The target is a pentatricopeptide repeat-containing protein from Acereae, and the sequence here may be just one domain of it. The site lies on its N-terminal helices and adjoining loops, a largely hydrophobic patch with charged edges.

Target sequence: MGPSYACMITCLAKLDDIEGAEKIFEEWESQCSTVCDNRVLICLLIAYCKEGLFEKAESAVNKALEGGKPYASLWNVLAMGYKRDNQMAKAAEMLKRALSVGKQEWSPNSVTLDACLDYLEGQGDVGGTEDTIRLLKKFGPLTRDIYHRWLATGASVS

Starting binder, 71 residues long: MKLSKKEYFKIFKEAEKEMKKLLKLYEKLQKLDLSEEEKKELKKRYKKEIRKLAEEFIELYKEFKKKILFN

Structure prediction before any mutation:
């Protein structure tokens, strides 16, 4: 039933009905077992970010983490949302958290990653840029194009 | 009166299809050259219909759990 709840939340969110989406999620959560499909939460997070409700979005992610669900995809959704809202310092922080907990088969959103690296470089944040690049090494070929771009520019990091 | 597990799941899938169909129609109508007030009224109408379908889905799912899963 998780896919059905995700569908309902997505439909309501596209109609700008955050209150409706929240009610659907609360109903899903009341039925939630120890094995939860994070897709339903991800749909709600997307809805929150689209409406600029980032405090609610972060609260929902932190609540999920207290339940022992440190999924990279949750942080990645926040990073994408902050990027869309042009809050690049926050986007870069959320992306760094996603990369820190992400596993080899997971990959970050490439457009968001590019934007965050460009932001960090433009701010002269050498430490943040280096930390992000180091974390990318564990994700294999997807990061190779980003790494080559960084090398070609003679990047602001050592 | 009494529905099988398979019949419940068919109804669930049809409710999902109807919600997606309504959303697609809404998105098509949003591309029309409508005034801002017409766009707001359209959104209000489709929001009401989608909420109604979602509530009916949830009530049917509660019935399914009571009659089929915990019987």
């Amino acid at each position: 039933m998780g896919p059905s709840y995700a569908c309902m939340i997505t439909c309501l969110a596209k109609l700008d009905d955050i209150e409706g989406a929240e009610k659907i999620f609360e109903e899903w959560e009341s039925q939630c077992s120890t094995v939860c499909d994070n897709r339903v939460l991800i749909c709600l997070l997307i809805a929150y970010c689209k409406e600029g409700l980032f405090e609610k979005a972060e609260s929902a992610v932190n609540k999920a983490l207290e339940g022992g669900k440190p999924y990279a995809s949750l942080w990645n959704v926040l990073a994408m949302g902050y990027k869309r809202d042009n809050q690049m310092a926050k986007a870069a922080e959320m992306l760094k958290r996603a990369l820190s907990v992400g596993k080899q088969e997971w990959s970050p959103n490439s457009v968001t990653l590019d934007a965050c690296l460009d932001y960090l470089e433009g701010q002269g944040d050498v430490g943040g840029t280096e930390d992000t690049i180091r974390l990318l090494k564990k994700f294999g070929p997807l990061t190779r194009d980003i790494y080559h771009r960084w090398l070609a520019t003679g990047a602001s990091v050592s | 009166m009494k529905l099988s597990k398979k019949e419940y799941f068919k109804i669930f899938k049809e409710a999902e299809k109807e919600m997606k169909k309504l959303l697609k129609l809404y998105e098509k109508l949003q591309k029309l050259d409508l005034s801002e007030e017409e766009k707001k009224e359209l959104k209000k109408r489709y929001k009401k219909e989608i909420r109604k379908l979602a509530e009916e889905f949830i009530e049917l799912y509660k019935e399914f759990k009571k009659k089929i899963l915990f019987n």

All structures and effects below are computed, with none measured by experiment. Two binder helices cover the site. The first runs past the target's Ser4, Cys7, Cys11 and Lys14, while the second faces its Tyr5, Met8, Leu12 and Asp17. Each step modifies the parent sequence, meaning the best design so far.

Y26T with F57L is predicted to weaken binding sharply. Binder Thr26 still meets the target's Leu15, as the tyrosine does, but Leu57 keeps only Met8 and gives up Met1 and Ser4. Both replacements trade an aromatic ring for something smaller, and this step cannot separate their effects.

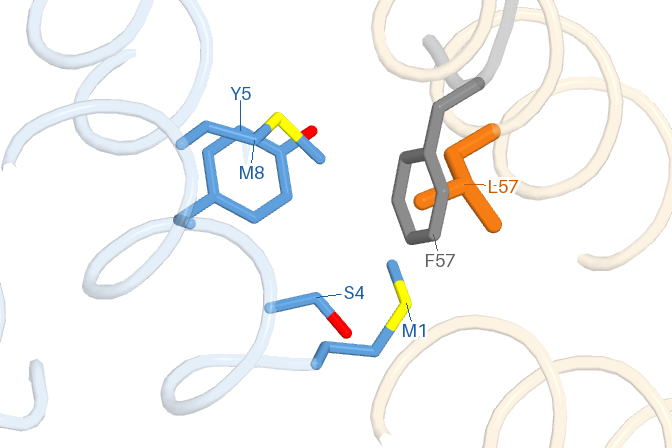
F57L beside target Met1, Ser4, Tyr5 and Met8, with the old side chain gray, the new one orange and target residues blue. Throughout, dashed lines are the polar contacts of just the one model drawn; only those that persist from model to model count as bonds in the text.

From what the model says, E16R with M19R likely diminishes binding greatly. In the parent sequence, Glu16 hydrogen-bonds to target Ser4 and Met19 rests on target Met8. The variant has no reliable docked arrangement to inspect, though an arginine would plausibly be a poor partner for that nonpolar methionine.

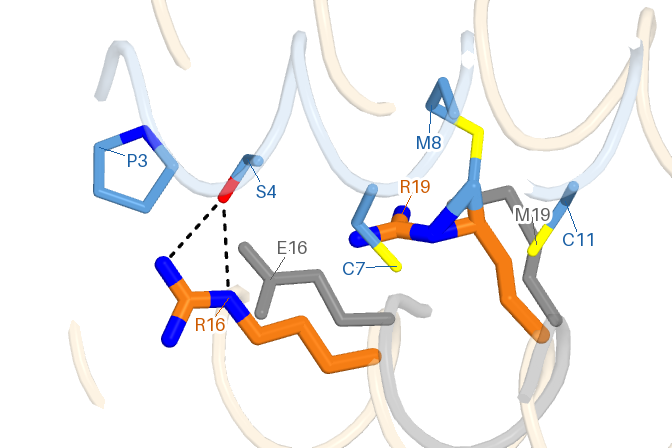
E16R and M19R near target Ser4, Cys7 and Met8.

For the K43R and A54F variant, we'd expect binding to be much weaker than the parent's. Binder Lys43 originally forms a salt bridge with target Asp16, and Ala54 sits against target Met8. The new complex is too uncertain to read. Arginine preserves the charge, so crowding by the phenylalanine is the more natural suspicion.

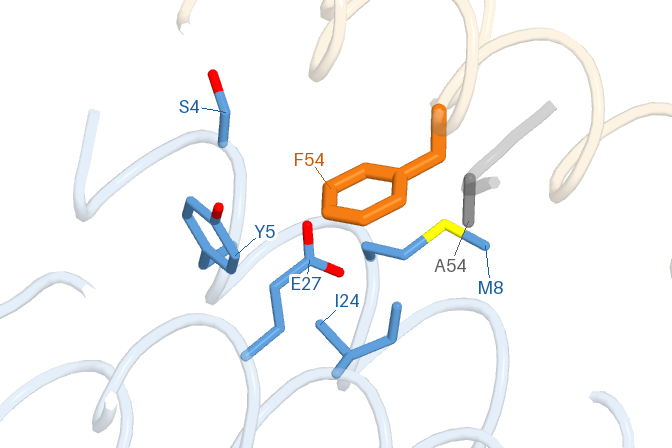
A54F among target Tyr5, Met8 and Ile24.

L23N with E27Q likely disfavors complex formation strongly, and again the model cannot place the binder with confidence. The pair puts a polar amide where leucine covers target Cys11 and Lys14, and removes the charge that pairs with that lysine. Either could be costly.

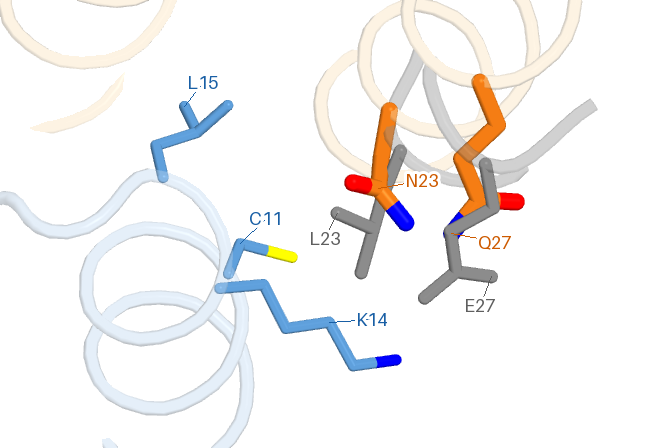
L23N and E27Q by target Cys11, Lys14 and Leu15.

Were the binder to take on E16P and R51Y, the predicted result would be a loss of binding. Tyr51 swaps arginine's salt bridge to target Asp17 for a hydrogen bond and adds packing on Leu12 and Gly20. Pro16 lies against target Ser4 and Cys7 but loses the hydrogen bond to Ser4, and proline may also strain the helix.

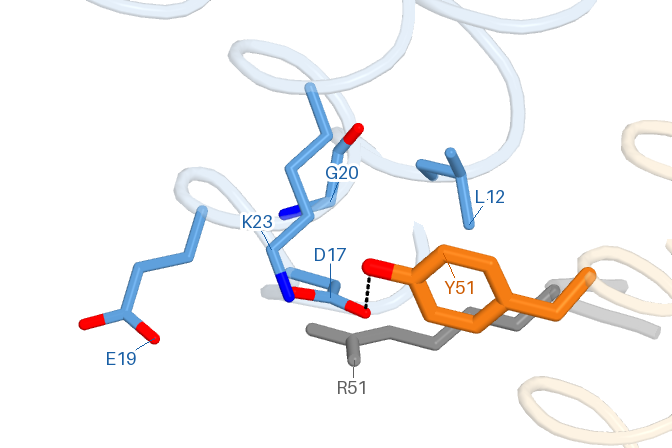
R51Y near target Leu12, Asp17 and Gly20.

L23I with A54I strengthens predicted binding. Ile23 retains the target's Cys11 and Lys14 and adds Leu15, while Ile54 extends beyond Met8 to Leu12 and Ile24. Fuller hydrophobic coverage probably outweighs a lost salt bridge between binder Lys62 and target Glu27. Binder Arg51 also no longer sits close to the like-charged target Lys23. Both replacements enter the parent sequence.

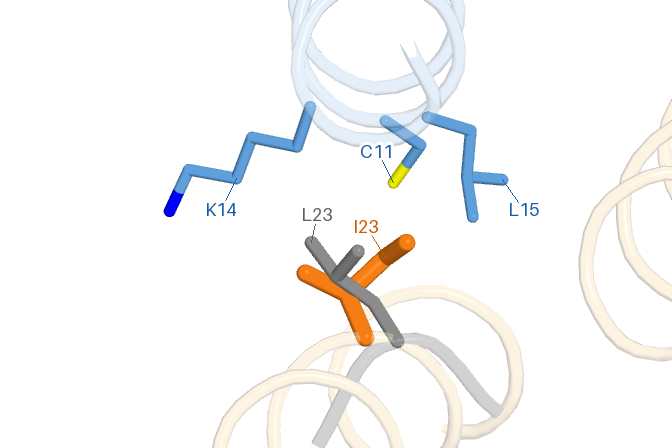
L23I against target Cys11, Lys14 and Leu15.

According to the model, E16N with M19A likely diminishes binding. Asn16 preserves the hydrogen bond to target Ser4 and also meets Cys7. Ala19, however, is too short to reach target Met8 and merely grazes Cys11, so the missing methionine looks like the greater cost.

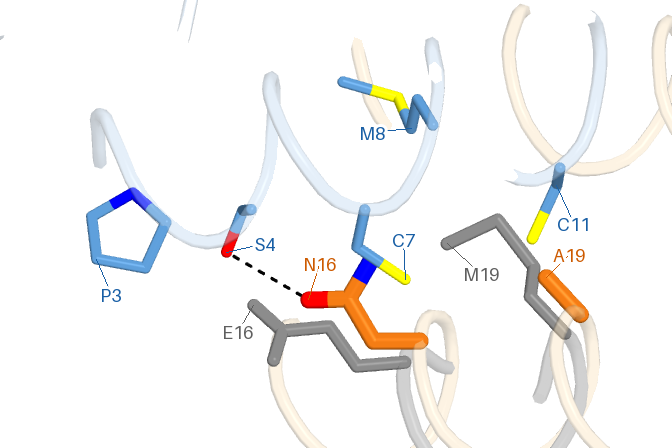
E16N and M19A near target Ser4, Cys7, Met8 and Cys11.

With K20W and F57H, we'd expect binding on par with the parent's. Trp20 spreads from target Cys7 onto Thr10 and Cys11, whereas His57 leaves Met1, Ser4 and Met8 and only brushes Pro3. Binder Glu16 also loses its hydrogen bond to Ser4. Gains and losses may cancel, and the parent sequence stays.

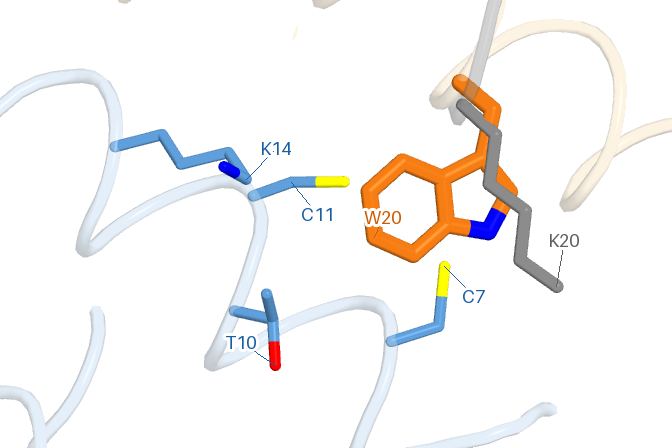
K20W beside target Cys7, Thr10 and Cys11.

E27A with I50S likely disfavors complex formation by a wide margin. Ala27 cannot make the salt bridge to target Lys14, and Ser50 meets Cys11 in place of Leu12 and Leu15. Binder Glu16 slips off Ser4 too. Losing a charge pair and a nonpolar anchor together is a plausible explanation.

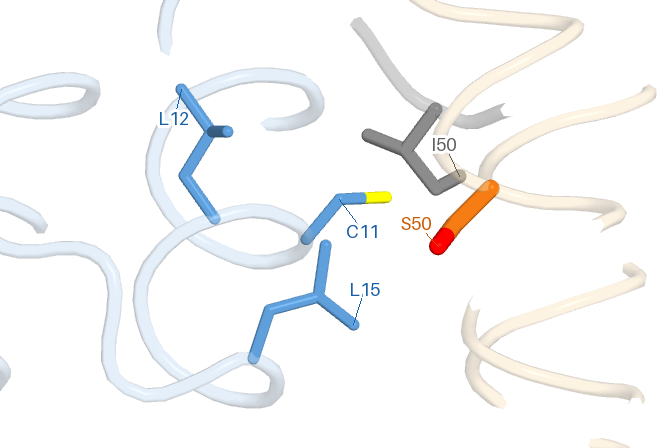
I50S near target Cys11, Leu12 and Leu15.

Adopting F9V and Y46I would, by prediction, cost the binder some binding. Phe9 makes only glancing contact with target Met1, and Val9 has no consistent partner. Position 46 just skims target Leu15 either way. Such small contact changes don't explain the result.

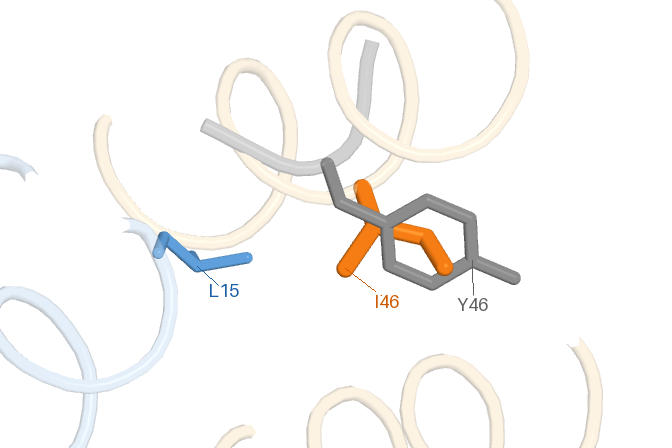
Y46I next to target Leu15.

F12I with E27G weakens modelled binding. Ile12 still rests on target Met1, but Gly27 abandons target Lys14, and glycine tends to destabilize helices. Position 27 is therefore the likelier cause, and a restored salt bridge from binder Lys62 to target Glu27 does not appear to compensate.

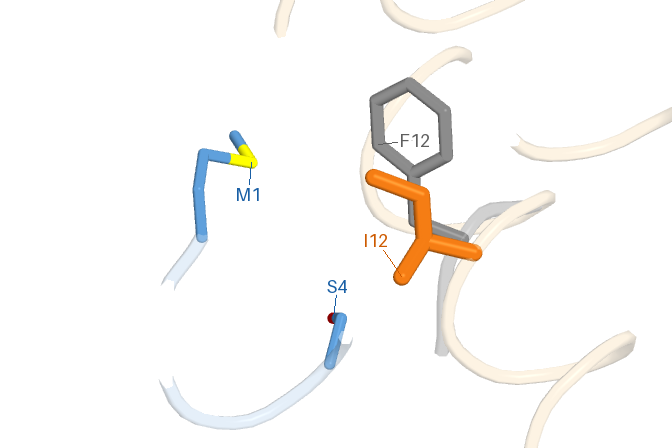
F12I by target Met1 and Ser4.

Going by the model, E27D with Y61E likely has little effect on binding. Asp27 maintains the salt bridge to target Lys14, which suggests that charge matters more than length here. Glu61 keeps the tyrosine's contact with target Met1 and forms hydrogen bonds to Tyr5 and Gln31, without a net benefit. Neither replacement is kept.

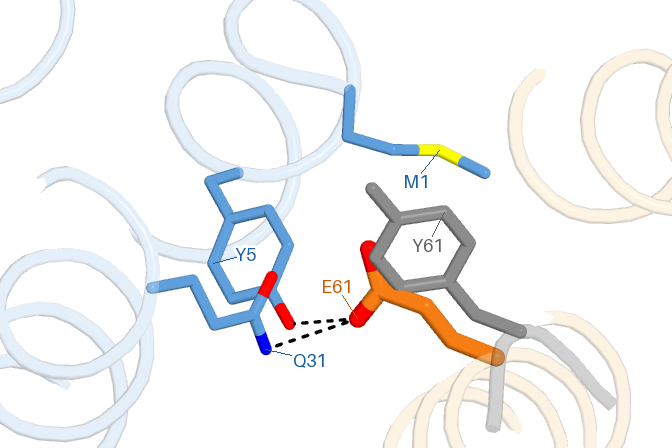
Y61E among target Met1, Tyr5 and Gln31.

For the E16T and F57S variant, we'd expect binding much like the parent's. Thr16 trades target Ser4 for Cys7, and Ser57 retains only a trace of contact with Met8. Binder Ile58 settles onto Met8 and Lys62 pairs with target Glu27, perhaps making up the difference. Since position 57 tolerates both histidine and serine in these pairs, Y26T becomes the stronger suspect in the first step.

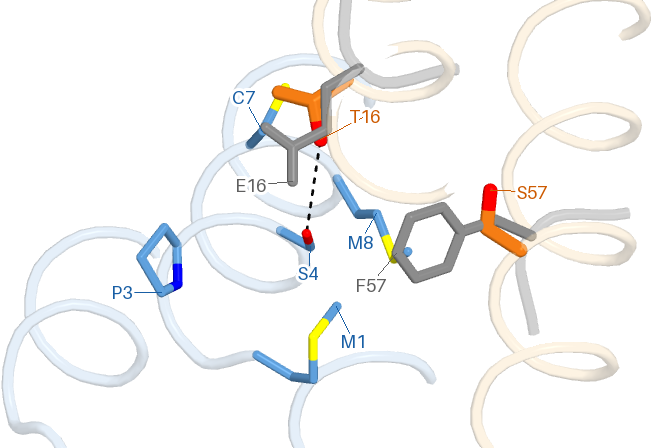
E16T and F57S near target Ser4, Cys7 and Met8.

K43Q with I58T likely leaves complex formation unaffected. Gln43 exchanges the salt bridge to target Asp16 for hydrogen bonds to that residue and the backbone of Leu15. Thr58 lies against target Met8 and Glu27, where isoleucine has only a loose fit. Both appear to be workable substitutes, but the parent sequence stands.

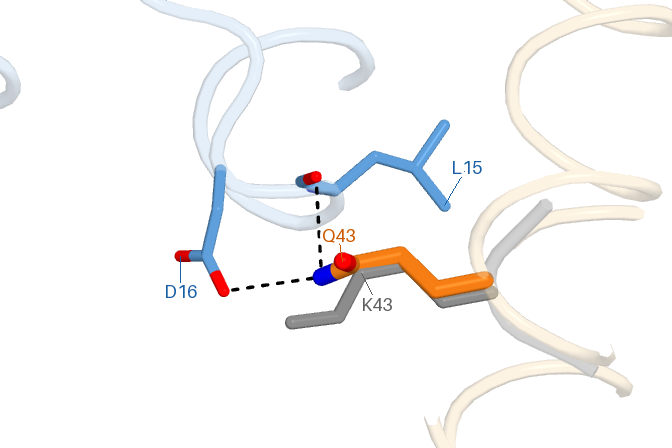
K43Q beside target Leu15 and Asp16.

Were the binder to take on R51Y and I58F, the predicted result would be an improvement in binding. Phe58 packs against the target's Tyr5, Met8, Ile24 and Glu27, which isoleucine hardly reaches, although binder Ile54 gives up Ile24. Tyr51 covers target Leu12 and hydrogen-bonds to Asp17 in place of the salt bridge. The rings seem to fill available space, though neither can be credited alone, and R51Y's earlier setback may have come from the accompanying proline. Both are carried forward.

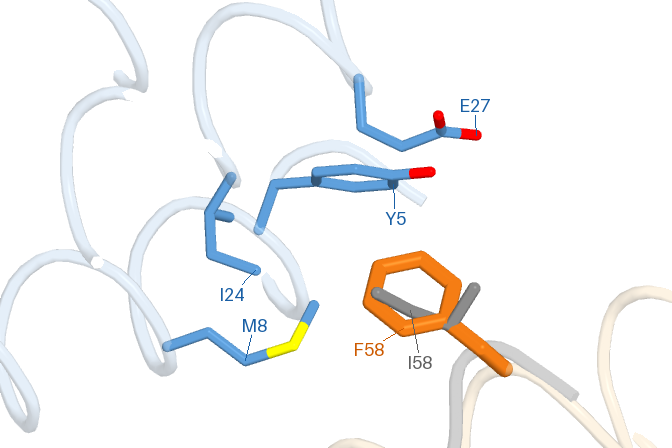
I58F among target Tyr5, Met8, Ile24 and Glu27.

E16N with K43R leaves predicted binding about unchanged, so neither is adopted. Asn16 loses glutamate's contact with target Pro3 and its bond to the Ser4 backbone, yet still hydrogen-bonds to that serine. Arg43 reproduces the salt bridge to target Asp16. This tolerance points to A54F as the trouble in the earlier K43R pair.

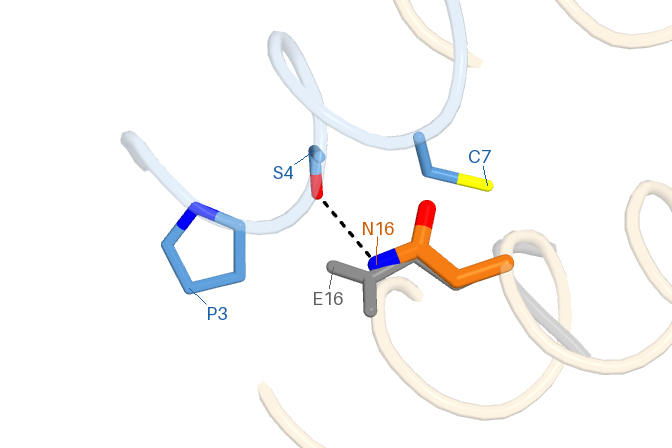
E16N near target Pro3, Ser4 and Cys7.

From what the model says, E16N with L25E likely has no real effect on binding. Asn16 again holds target Ser4 and Cys7, and position 25 has no lasting target contact as leucine or glutamate. That supports blaming M19A for the earlier loss alongside E16N. The parent sequence is retained.

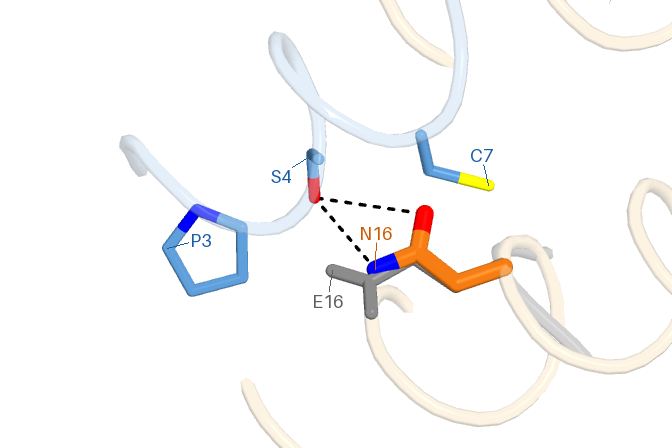
E16N, from the variant with L25E, beside target Pro3, Ser4 and Cys7.

The best design overall carries L23I, R51Y, A54I and I58F. It has a confidently modelled interface and is predicted to bind far better than the starting binder.

Final sequence: MKLSKKEYFKIFKEAEKEMKKLIKLYEKLQKLDLSEEEKKELKKRYKKEIYKLIEEFFELYKEFKKKILFN

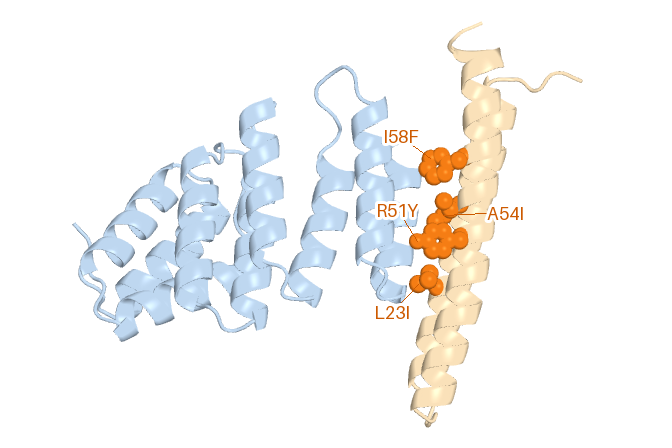
The whole final complex, with the target pale blue, the binder pale orange and the changed side chains as orange spheres.

So what does this target want? With the caution that replacements come in pairs, the predictions favor nonpolar coverage of its Met8, Cys11, Leu12 and Leu15, supplied by binder Met19, Ile23, Ile50 and Ile54, with Tyr26 retained beside Leu15. They also favor Phe58 in the space by target Tyr5 and Ile24, together with Tyr51 spanning target Leu12 and Asp17.

At the edges, the favored design has an acid at binder position 27 for target Lys14, and a charged or hydrogen-bonding side chain at 43 for target Asp16. Positions 16, 57 and 61 look more forgiving, with glutamate or asparagine at 16 serving target Ser4.

The predictions argue against small or polar side chains at binder positions 19, 23, 26 and 50, and against removing the charge at 27. Proline or arginine at 16, phenylalanine at 54, and giving up the rings at 9 and 46 together also look best avoided.